# An antibody Fv against a phosphopantetheine attachment site

The target is a phosphopantetheine attachment site from Pseudonocardiaceae.

Target sequence: MTADISTPTVESIGAWLTERVAEYVDAPKESIASDVPFGEYGLDSVAAFTVCTDIEDHLGLVLEPTVLWDHPTIDALSAFLVGELNTAR

Starting Fv, numbered sequentially along each chain: VH: EVQLVESGGGLVQPGGSLRLSCAASGFTLSSYSMHWVRQAPGQGLEWVAYISRNSRVTSYADSVKGRFTISADTSKNTAYLQMNSLRAEDTAVYYCARFGSGPYDGGFDDALAYWGQGTLVTVSS VL: DIQMTQSPSSLSASVGDRVTITCRASQSYPHLLAWYQQKPGKAPKLLIYSATSLQSGVPSRFSGSRSGTDFTLTISSLQPEDFATYYCQQLDLSSARLTFGQGTKVEIK

Predicted structure:
């Protein structure tokens, strides 16, 4: 079967989220720490909703629009998203 | 000191165009998103448009979508609102505004802490 | 499609009174609500963000509270400089747009 079966890990989701945050705040991805709240990087509430939509599109999930408020670091959000992928089979 | 100064308002006929400017000082425009909010005479506040700090995300109120364009020029530290196909109901004082930077205990910037003093746009024959 | 209902539309009060203004939001995620004060001829001034957090430089007589989708701005002891119009505002998560309440005018009695 040629379908890409990717098993996202906390690490791969974390790397993807790091790139999204870096893009939205116009900063180098190396300056984004995975344990720092998104709002401290200048991600505003409008952008946080946009990132939620990007995650849904990227992972094929349906999420509460407040997911970044509920899991406000790359580490916390990555762990949550892996859990959601495991239950969404 | 953070300051926002709007300019470019005036009298224009229906169907006409104006470009509003929002000159920022005391901060670097590329570090913050910008909003436009308007207030018709004797009326309440109406949010109009948003542009993200990297200028790649924009959002508009339904009442202006397709007619207004928000943009930013970081070399001039200035945001703009291009208003085309103006209508009488677009008559308002137009404010530019910026979200505040507050304590981040799981929250995000979500409220307009800095406002200009506004520029009046009158759309009338 | 999210609507906010702000009440009352106006009220009369005396210096020293406790004033309460209510904003009912129709969406289920209300942590995104702010309160603003506006005096005639001036830009709005942020008072409360995230429903309950006091903006820097705002007097402690202002407070915000939440019960479900009902939000309240309270002025514990009204001062002469508090006669103004007050607006609530939230991020509408159905459209990613900001929405303001229609305002409450607080007048001297």
């Amino acid at each position: 079967m040629t379908a890409d079966i990717s098993t996202p890990t906390v690490e791969s989701i974390g790397a993807w989220l790091t790139e999204r945050v870096a893009e939205y705040v116009d900063a180098p991805k190396e300056s984004i720490a995975s344990d720092v709240p998104f709002g401290e990087y200048g991600l505003d509430s409008v952008a946080a909703f946009t990132v939620c939509t990007d995650i849904e599109d990227h992972l094929g999930l349906v999420l509460e629009p407040t997911v970044l408020w509920d899991h406000p670091t790359i580490d916390a959000l990555s762990a949550f998203l892996v859990g959601e992928l495991n239950t969404a089979r | 000191e953070v300051q926002l100064v709007e300019s470019g308002g005036g009298l224009v006929q229906p169907g006409g165009s104006l470009r509003l400017s929002c000159a920022a000082s005391g901060f670097t425009l590329s570090s913050y998103s910008m909003h436009w909010v308007r207030q018709a005479p004797g009326q309440g506040l109406e949010w109009v448009a948003y542009i993200s700090r990297n200028s790649r995300v924009t959002s508009y109120a339904d009442s202006v979508k397709g007619r207004f364009t928000i943009s930013a020029d970081t070399s001039k530290n200035t945001a703009y609102l291009q208003m085309n196909s103006l209508r009488a109901e677009d008559t308002a004082v137009y404010y530019c505004a910026r979200f505040g930077s507050g304590p981040y205990d799981g929250g995000f910037d979500d409220a307009l802490a800095y406002w200009g003093q506004g520029t009046l746009v009158t759309v009338s024959s | 499609d999210i609507q906010m209902t702000q009440s009352p539309s106006s009220l009369s009060a005396s210096v020293g009174d406790r004033v309460t203004i209510t904003c009912r939001a129709s969406q289920s995620y209300p942590h995104l609500l702010a309160w603003y004060q506006q005096k005639p001829g001036k830009a709005p001034k942020l008072l409360i963000y995230s429903a309950t957090s006091l903006q820097s430089g705002v007097p402690s007589r202002f407070s915000g509270s939440r019960s479900g989708t009902d939000f309240t701005l309270t002025i514990s002891s009204l001062q002469p400089e508090d006669f103004a119009t007050y607006y609530c505002q939230q991020l509408d998560l159905s459209s990613a747009r900001l929405t303001f309440g229609q305002g409450t005018k607080v007048e001297i009695k």

All structures, and every verdict on whether binding rises, falls or holds, are computed rather than measured.

## The VH CDR3 loop

Round 1 tests VH F99W, at a phenylalanine that rests against target D44 and V46. The predicted direction for binding is downward, and the starting design remains the reference. The tryptophan trades target V46 for S45, while VH D109 loses its contact with target D44 and its backbone-to-backbone hydrogen bond with S45. The larger ring probably displaces the nearby loop.

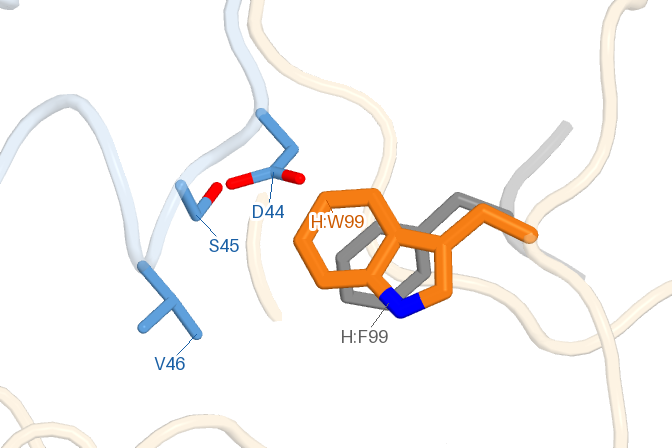
VH F99W beside target D44, S45 and V46, with the old side chain gray, the new one orange and the target blue. Each close-up shows one of several predicted models, with close polar atoms joined by dashes; some don't hold up in repeat predictions, and the text doesn't count them.

Round 2 makes VH D110H, where the aspartate only grazes target S45. In this binder, the mutation is a predicted improvement and enters the reference. Histidine is equally peripheral, but VL L93 gains target W69, while VH F99 loses target V46 and VL Y29 loses target P65. These contacts do not explain the gain, though removing a negative charge near an acidic target may help.

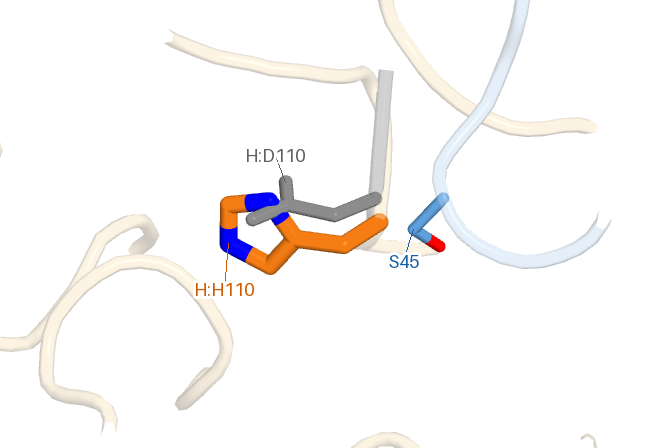
VH D110H beside target S45.

Round 3 tries VH F108Y. The phenylalanine sits in a pocket formed by target F38, G39, L43, D44, S45, A48, L68 and W69. The model suggests that the mutation favors complex formation, and it is carried forward. Tyrosine keeps those contacts and adds a hydrogen bond to the target L68 backbone, a plausible source of the gain.

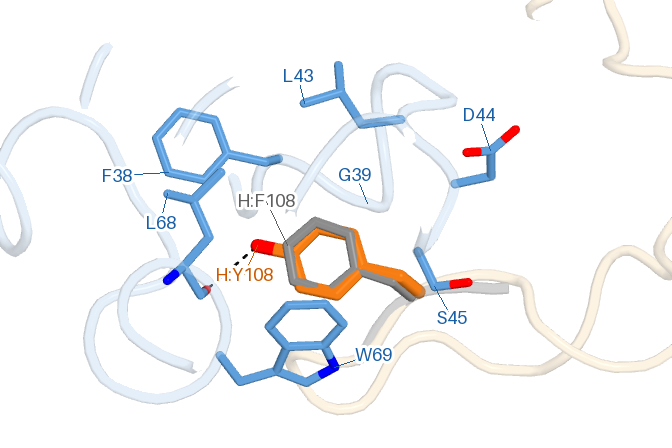
VH F108Y among target F38, L43, L68 and W69.

## VH CDR3 and the VL loops

Round 4 pairs VH Y108F, in that pocket, with VL L32F, where leucine leans on target W69. Here the pair sharply lowers predicted binding. Both phenylalanines keep their packing partners, but the bond to target L68 disappears and VH contacts around target Y24 shift. The missing hydroxyl and crowding beside target W69 may both contribute.

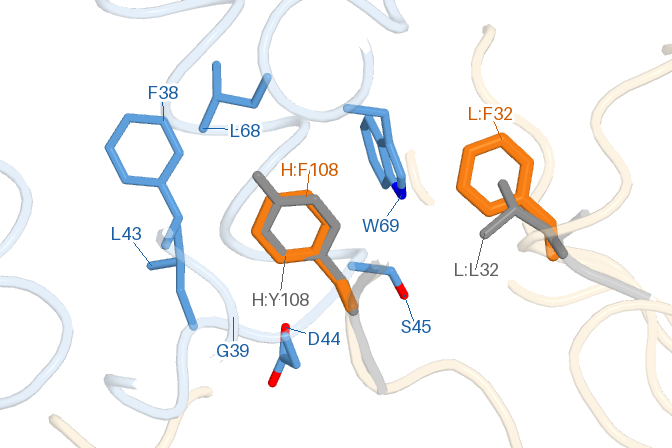
VH Y108F and VL L32F with target F38, L68 and W69.

Round 5 combines VH Y104D with VL A96I. The tyrosine lies against target G39 and E40, the alanine against target F49. Under these mutations, predicted binding is far worse. No reliable placement of the Fv emerges. Repulsion from target E40 and excess bulk at F49 are both possible, but cannot be separated.

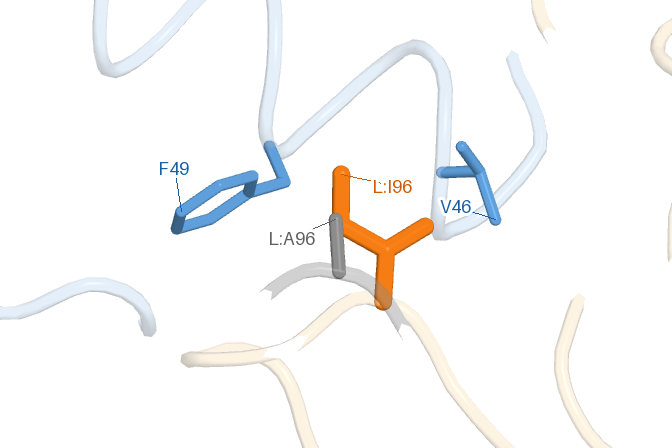
VL A96I beside target V46 and F49.

## The VH CDR2 loop

Round 6 makes VH R53D, at an arginine lying along target Y24 and V25. Predicted binding heads steeply downward. Aspartate hydrogen-bonds to target Y24 but gives up the packing. A short, negative side chain probably suits this acidic neighborhood poorly.

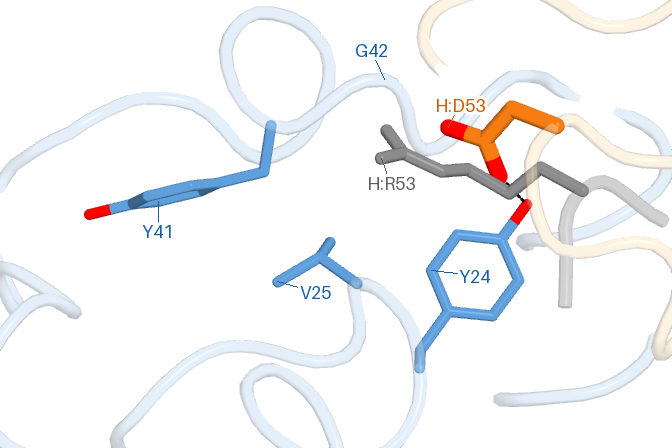
VH R53D with target Y24, V25, Y41 and G42.

Round 7 replaces the same arginine through VH R53F. In this Fv, the mutation is a large predicted setback. The ring meets target V25 and G42, but VH S52 loses target Y24 and VH R56 loses its salt bridge to target E23. Both replacements suggest that this site prefers arginine's combination of reach, flexibility and positive charge.

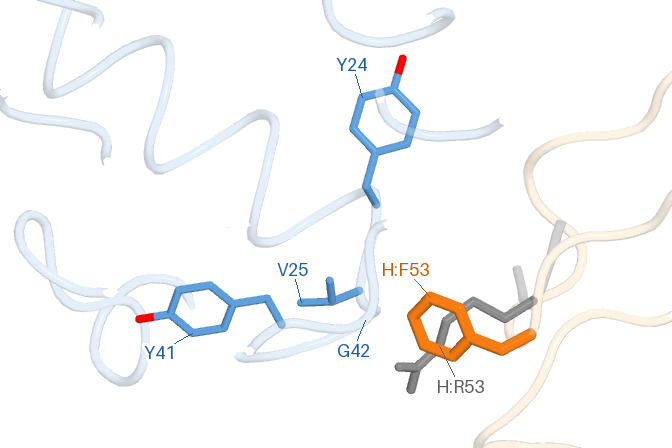
VH R53F with target Y24, V25, Y41 and G42.

## The interface rim

Round 8 tests VL S94V, at a CDR3 serine that just brushes target F49. The mutation is expected to strongly disfavor complex formation. The model settles on no trustworthy arrangement, and so faint an original contact does not explain why. A branched side chain might alter the loop's shape.

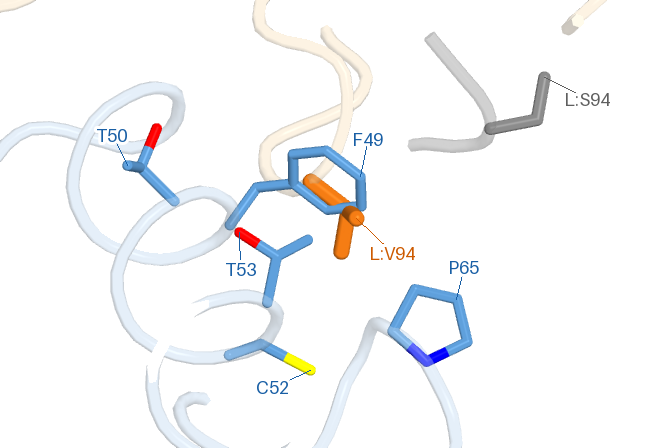
VL S94V overlaid on the reference pose, near target F49, T50 and P65.

Round 9 combines VH P103Y and VL H31P, at positions with no consistent target contact. Here predicted binding rises, and both mutations join the reference. The tyrosine only skims target E40, and the new proline makes no steady contact. Hydrogen bonds appear elsewhere: VH R53 to the target V25 backbone, the VH Y108 backbone to target S45, and VL Y29 to target D70. The benefit may come through loop shape, and neither mutation can be credited alone.

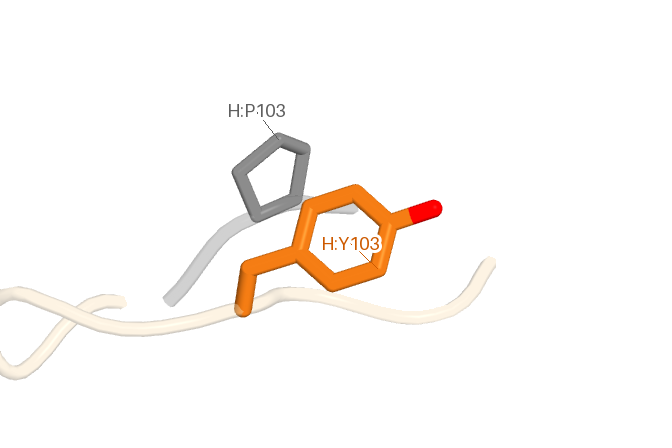
VH P103Y, with no target residue near enough to draw.

## VH CDR3 around target S45 and E40

Round 10 makes VH D109Y, at an aspartate whose backbone hydrogen-bonds to target S45. With this mutation, modelled binding is much worse. The complex has no dependable geometry. Because the original bonds use the main chain, a bulky ring may disturb the loop conformation that presents them.

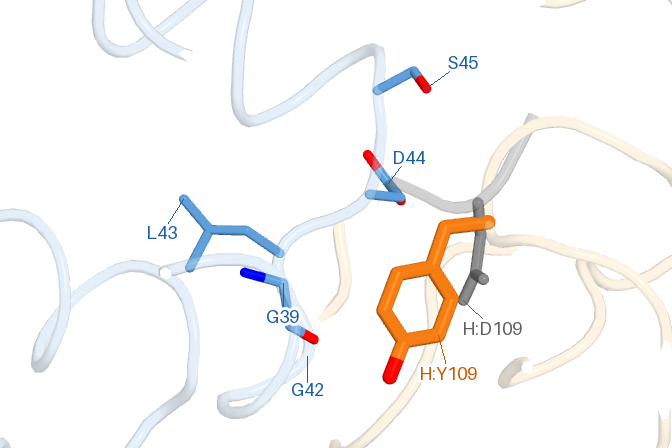
VH D109Y overlaid on the reference pose, near target L43, D44 and S45.

Round 11 tests VH Y108F alone, at the tyrosine that fills the pocket and bonds to target L68. Predicted binding shows no clear movement, and the reference keeps tyrosine. Phenylalanine loses that bond but retains the packing and the backbone bond to target S45. The hydroxyl's advantage in round 3 thus seems to depend on the surrounding sequence.

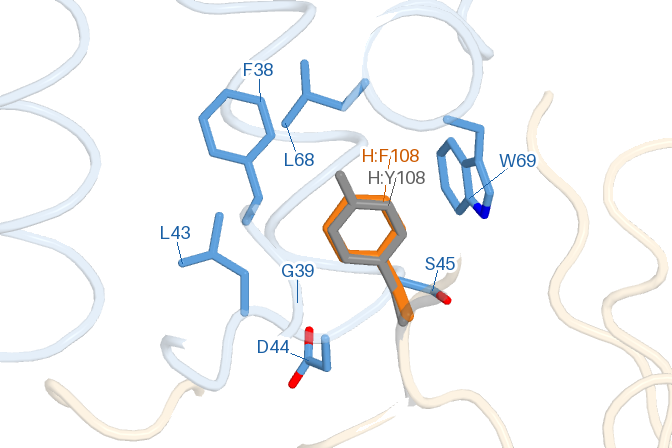
VH Y108F among target F38, S45, L68 and W69.

Round 12 tries VH Y103D, where tyrosine lightly touches target E40. In this binder, the mutation is predicted to be about neutral and is not kept. Aspartate has no lasting target contact, and some packing rearranges elsewhere. The gain in round 9 therefore probably owes more to removing VH P103, or to VL H31P, than to the tyrosine ring.

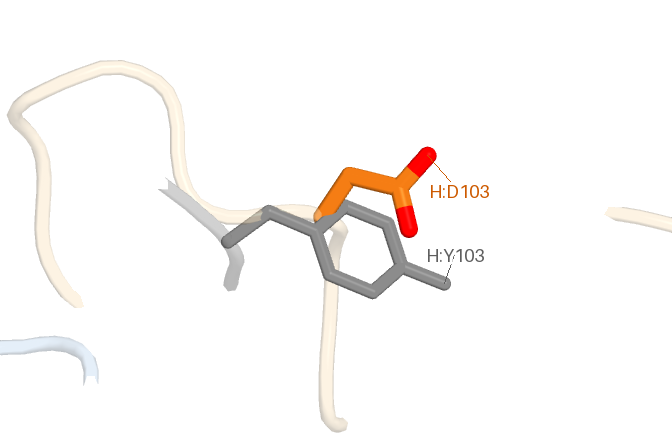
VH Y103D, with no target residue near enough to draw.

## Contacts across VH and VL

Round 13 pairs VH R56Y with VL Y29I. The arginine forms a salt bridge with target E23, while the tyrosine touches target T66 and hydrogen-bonds to D70. The pair is predicted to weigh heavily against complex formation. The Fv sits differently, with VH Y56 lacking a stable partner and VL I29 grazing target V46. Losing either polar anchor could explain the shift.

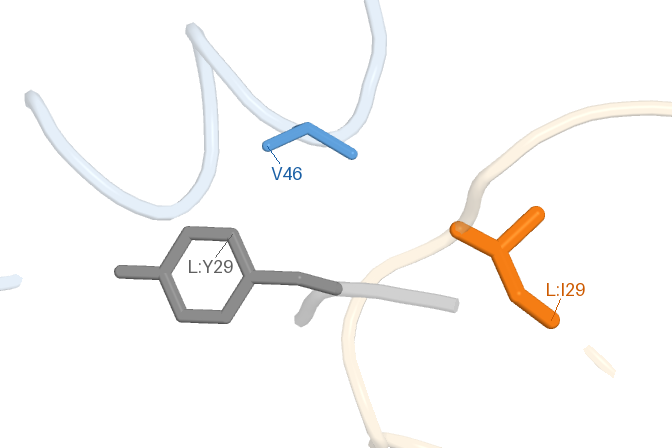
VL Y29I near target V46, with the reference binder overlaid on the variant's pose.

Round 14 combines VH R56K, at the salt bridge to target E23, with VH Y108H, in the pocket. Here computed binding drops steeply, and the binding mode becomes uncertain. Lysine keeps the charge with less reach, and histidine is smaller and more polar than tyrosine, so either could be responsible.

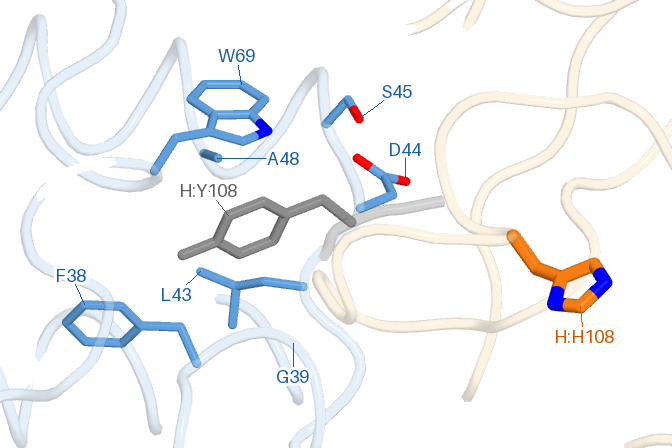
VH Y108H overlaid on the reference pose, among target F38, L43, A48 and W69.

Round 15 joins VH Y108F to VL L32A, and both original residues touch target W69. Under this pair, predicted binding is far weaker. Phenylalanine still fills the pocket, but alanine falls short of the target, and VL Y29 loses its bond to target D70. Since VH Y108F alone is neutral in this reference, shortening VL L32 is the likely cause, alone or in combination.

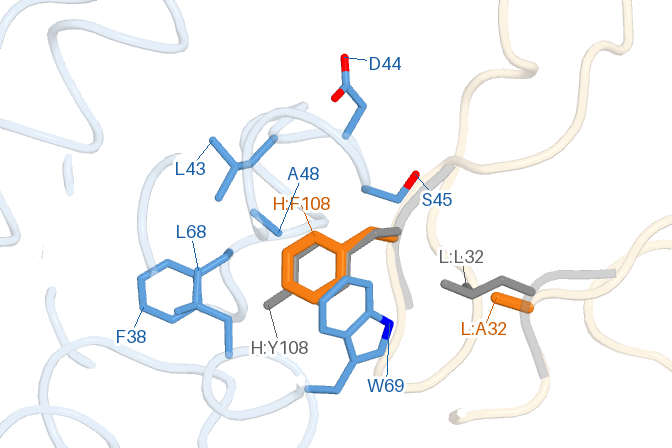
VH Y108F and VL L32A with target F38, L68 and W69.

Round 16 makes VH Y50N and VL L91Q. The tyrosine hydrogen-bonds to target D44 and covers D44 and V46, while the leucine contacts target S45 and V46. The predicted direction for binding is downward. Glutamine gains hydrogen bonds to target S45, but VH Y108 loses its own, and asparagine retains only a faint touch on target V46. The new polar bonds apparently fail to repay the lost grip on target D44 and V46.

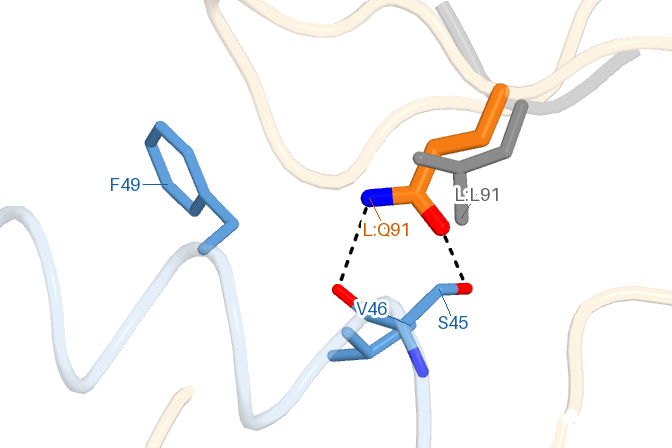
VL L91Q beside target S45, V46 and F49.

Round 17 tests VH Y108E, replacing the ring held among target F38, L43, L68 and W69. Introduced here, the mutation is a major setback for predicted binding. No convincing complex emerges, probably because glutamate removes aromatic packing and brings a charge into a largely hydrophobic pocket beside target D44.

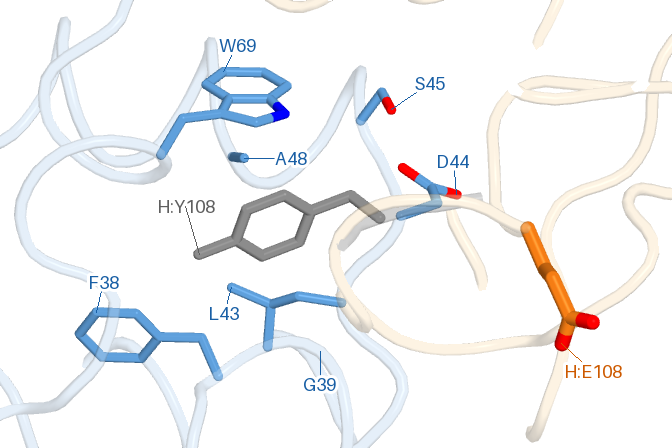
VH Y108E overlaid on the reference pose, among target F38, L43, D44 and W69.

## The whole interface

The best design is the reference from round 9, carrying VH P103Y, F108Y and D110H with VL H31P. It is predicted to bind far better than the start, and its interface is modelled with confidence.

Final sequence: VH: EVQLVESGGGLVQPGGSLRLSCAASGFTLSSYSMHWVRQAPGQGLEWVAYISRNSRVTSYADSVKGRFTISADTSKNTAYLQMNSLRAEDTAVYYCARFGSGYYDGGYDHALAYWGQGTLVTVSS VL: DIQMTQSPSSLSASVGDRVTITCRASQSYPPLLAWYQQKPGKAPKLLIYSATSLQSGVPSRFSGSRSGTDFTLTISSLQPEDFATYYCQQLDLSSARLTFGQGTKVEIK

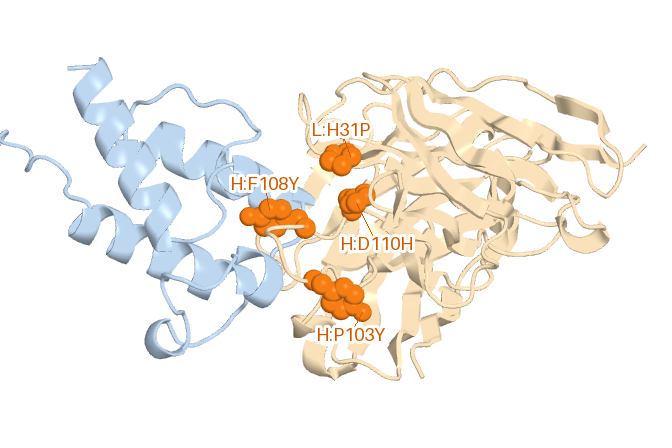
The final complex, with the target pale blue, the binder pale orange and side chains that differ from the start as orange spheres.

The predictions favor tyrosine or phenylalanine at VH 108, filling the pocket around target F38, L43, L68 and W69. Beside it, VH S33 and Y50 supply hydrogen bonds to target D44, VH F99 rests against that residue, and the VH D109 backbone holds target S45. Arginines at VH 53 and 56 suit the target's E23 to V25 stretch.

On the VL side, the favored design has leucines at 32, 91 and 93 against target W69, V46 and P65, a small residue at VL 96 facing target F49, and VL Y29 bonding to target D70. Much of this rests on contacts or paired mutations. Peripheral positions also count, with histidine preferred over aspartate at VH 110 and serine over valine at VL 94.

The predictions argue against acidic residues at VH 53 or 108, phenylalanine at VH 53, and added bulk at VH 99 or 109. Less directly, they disfavor shortening VL L32 and exchanging the packing around target V46 for polar amides.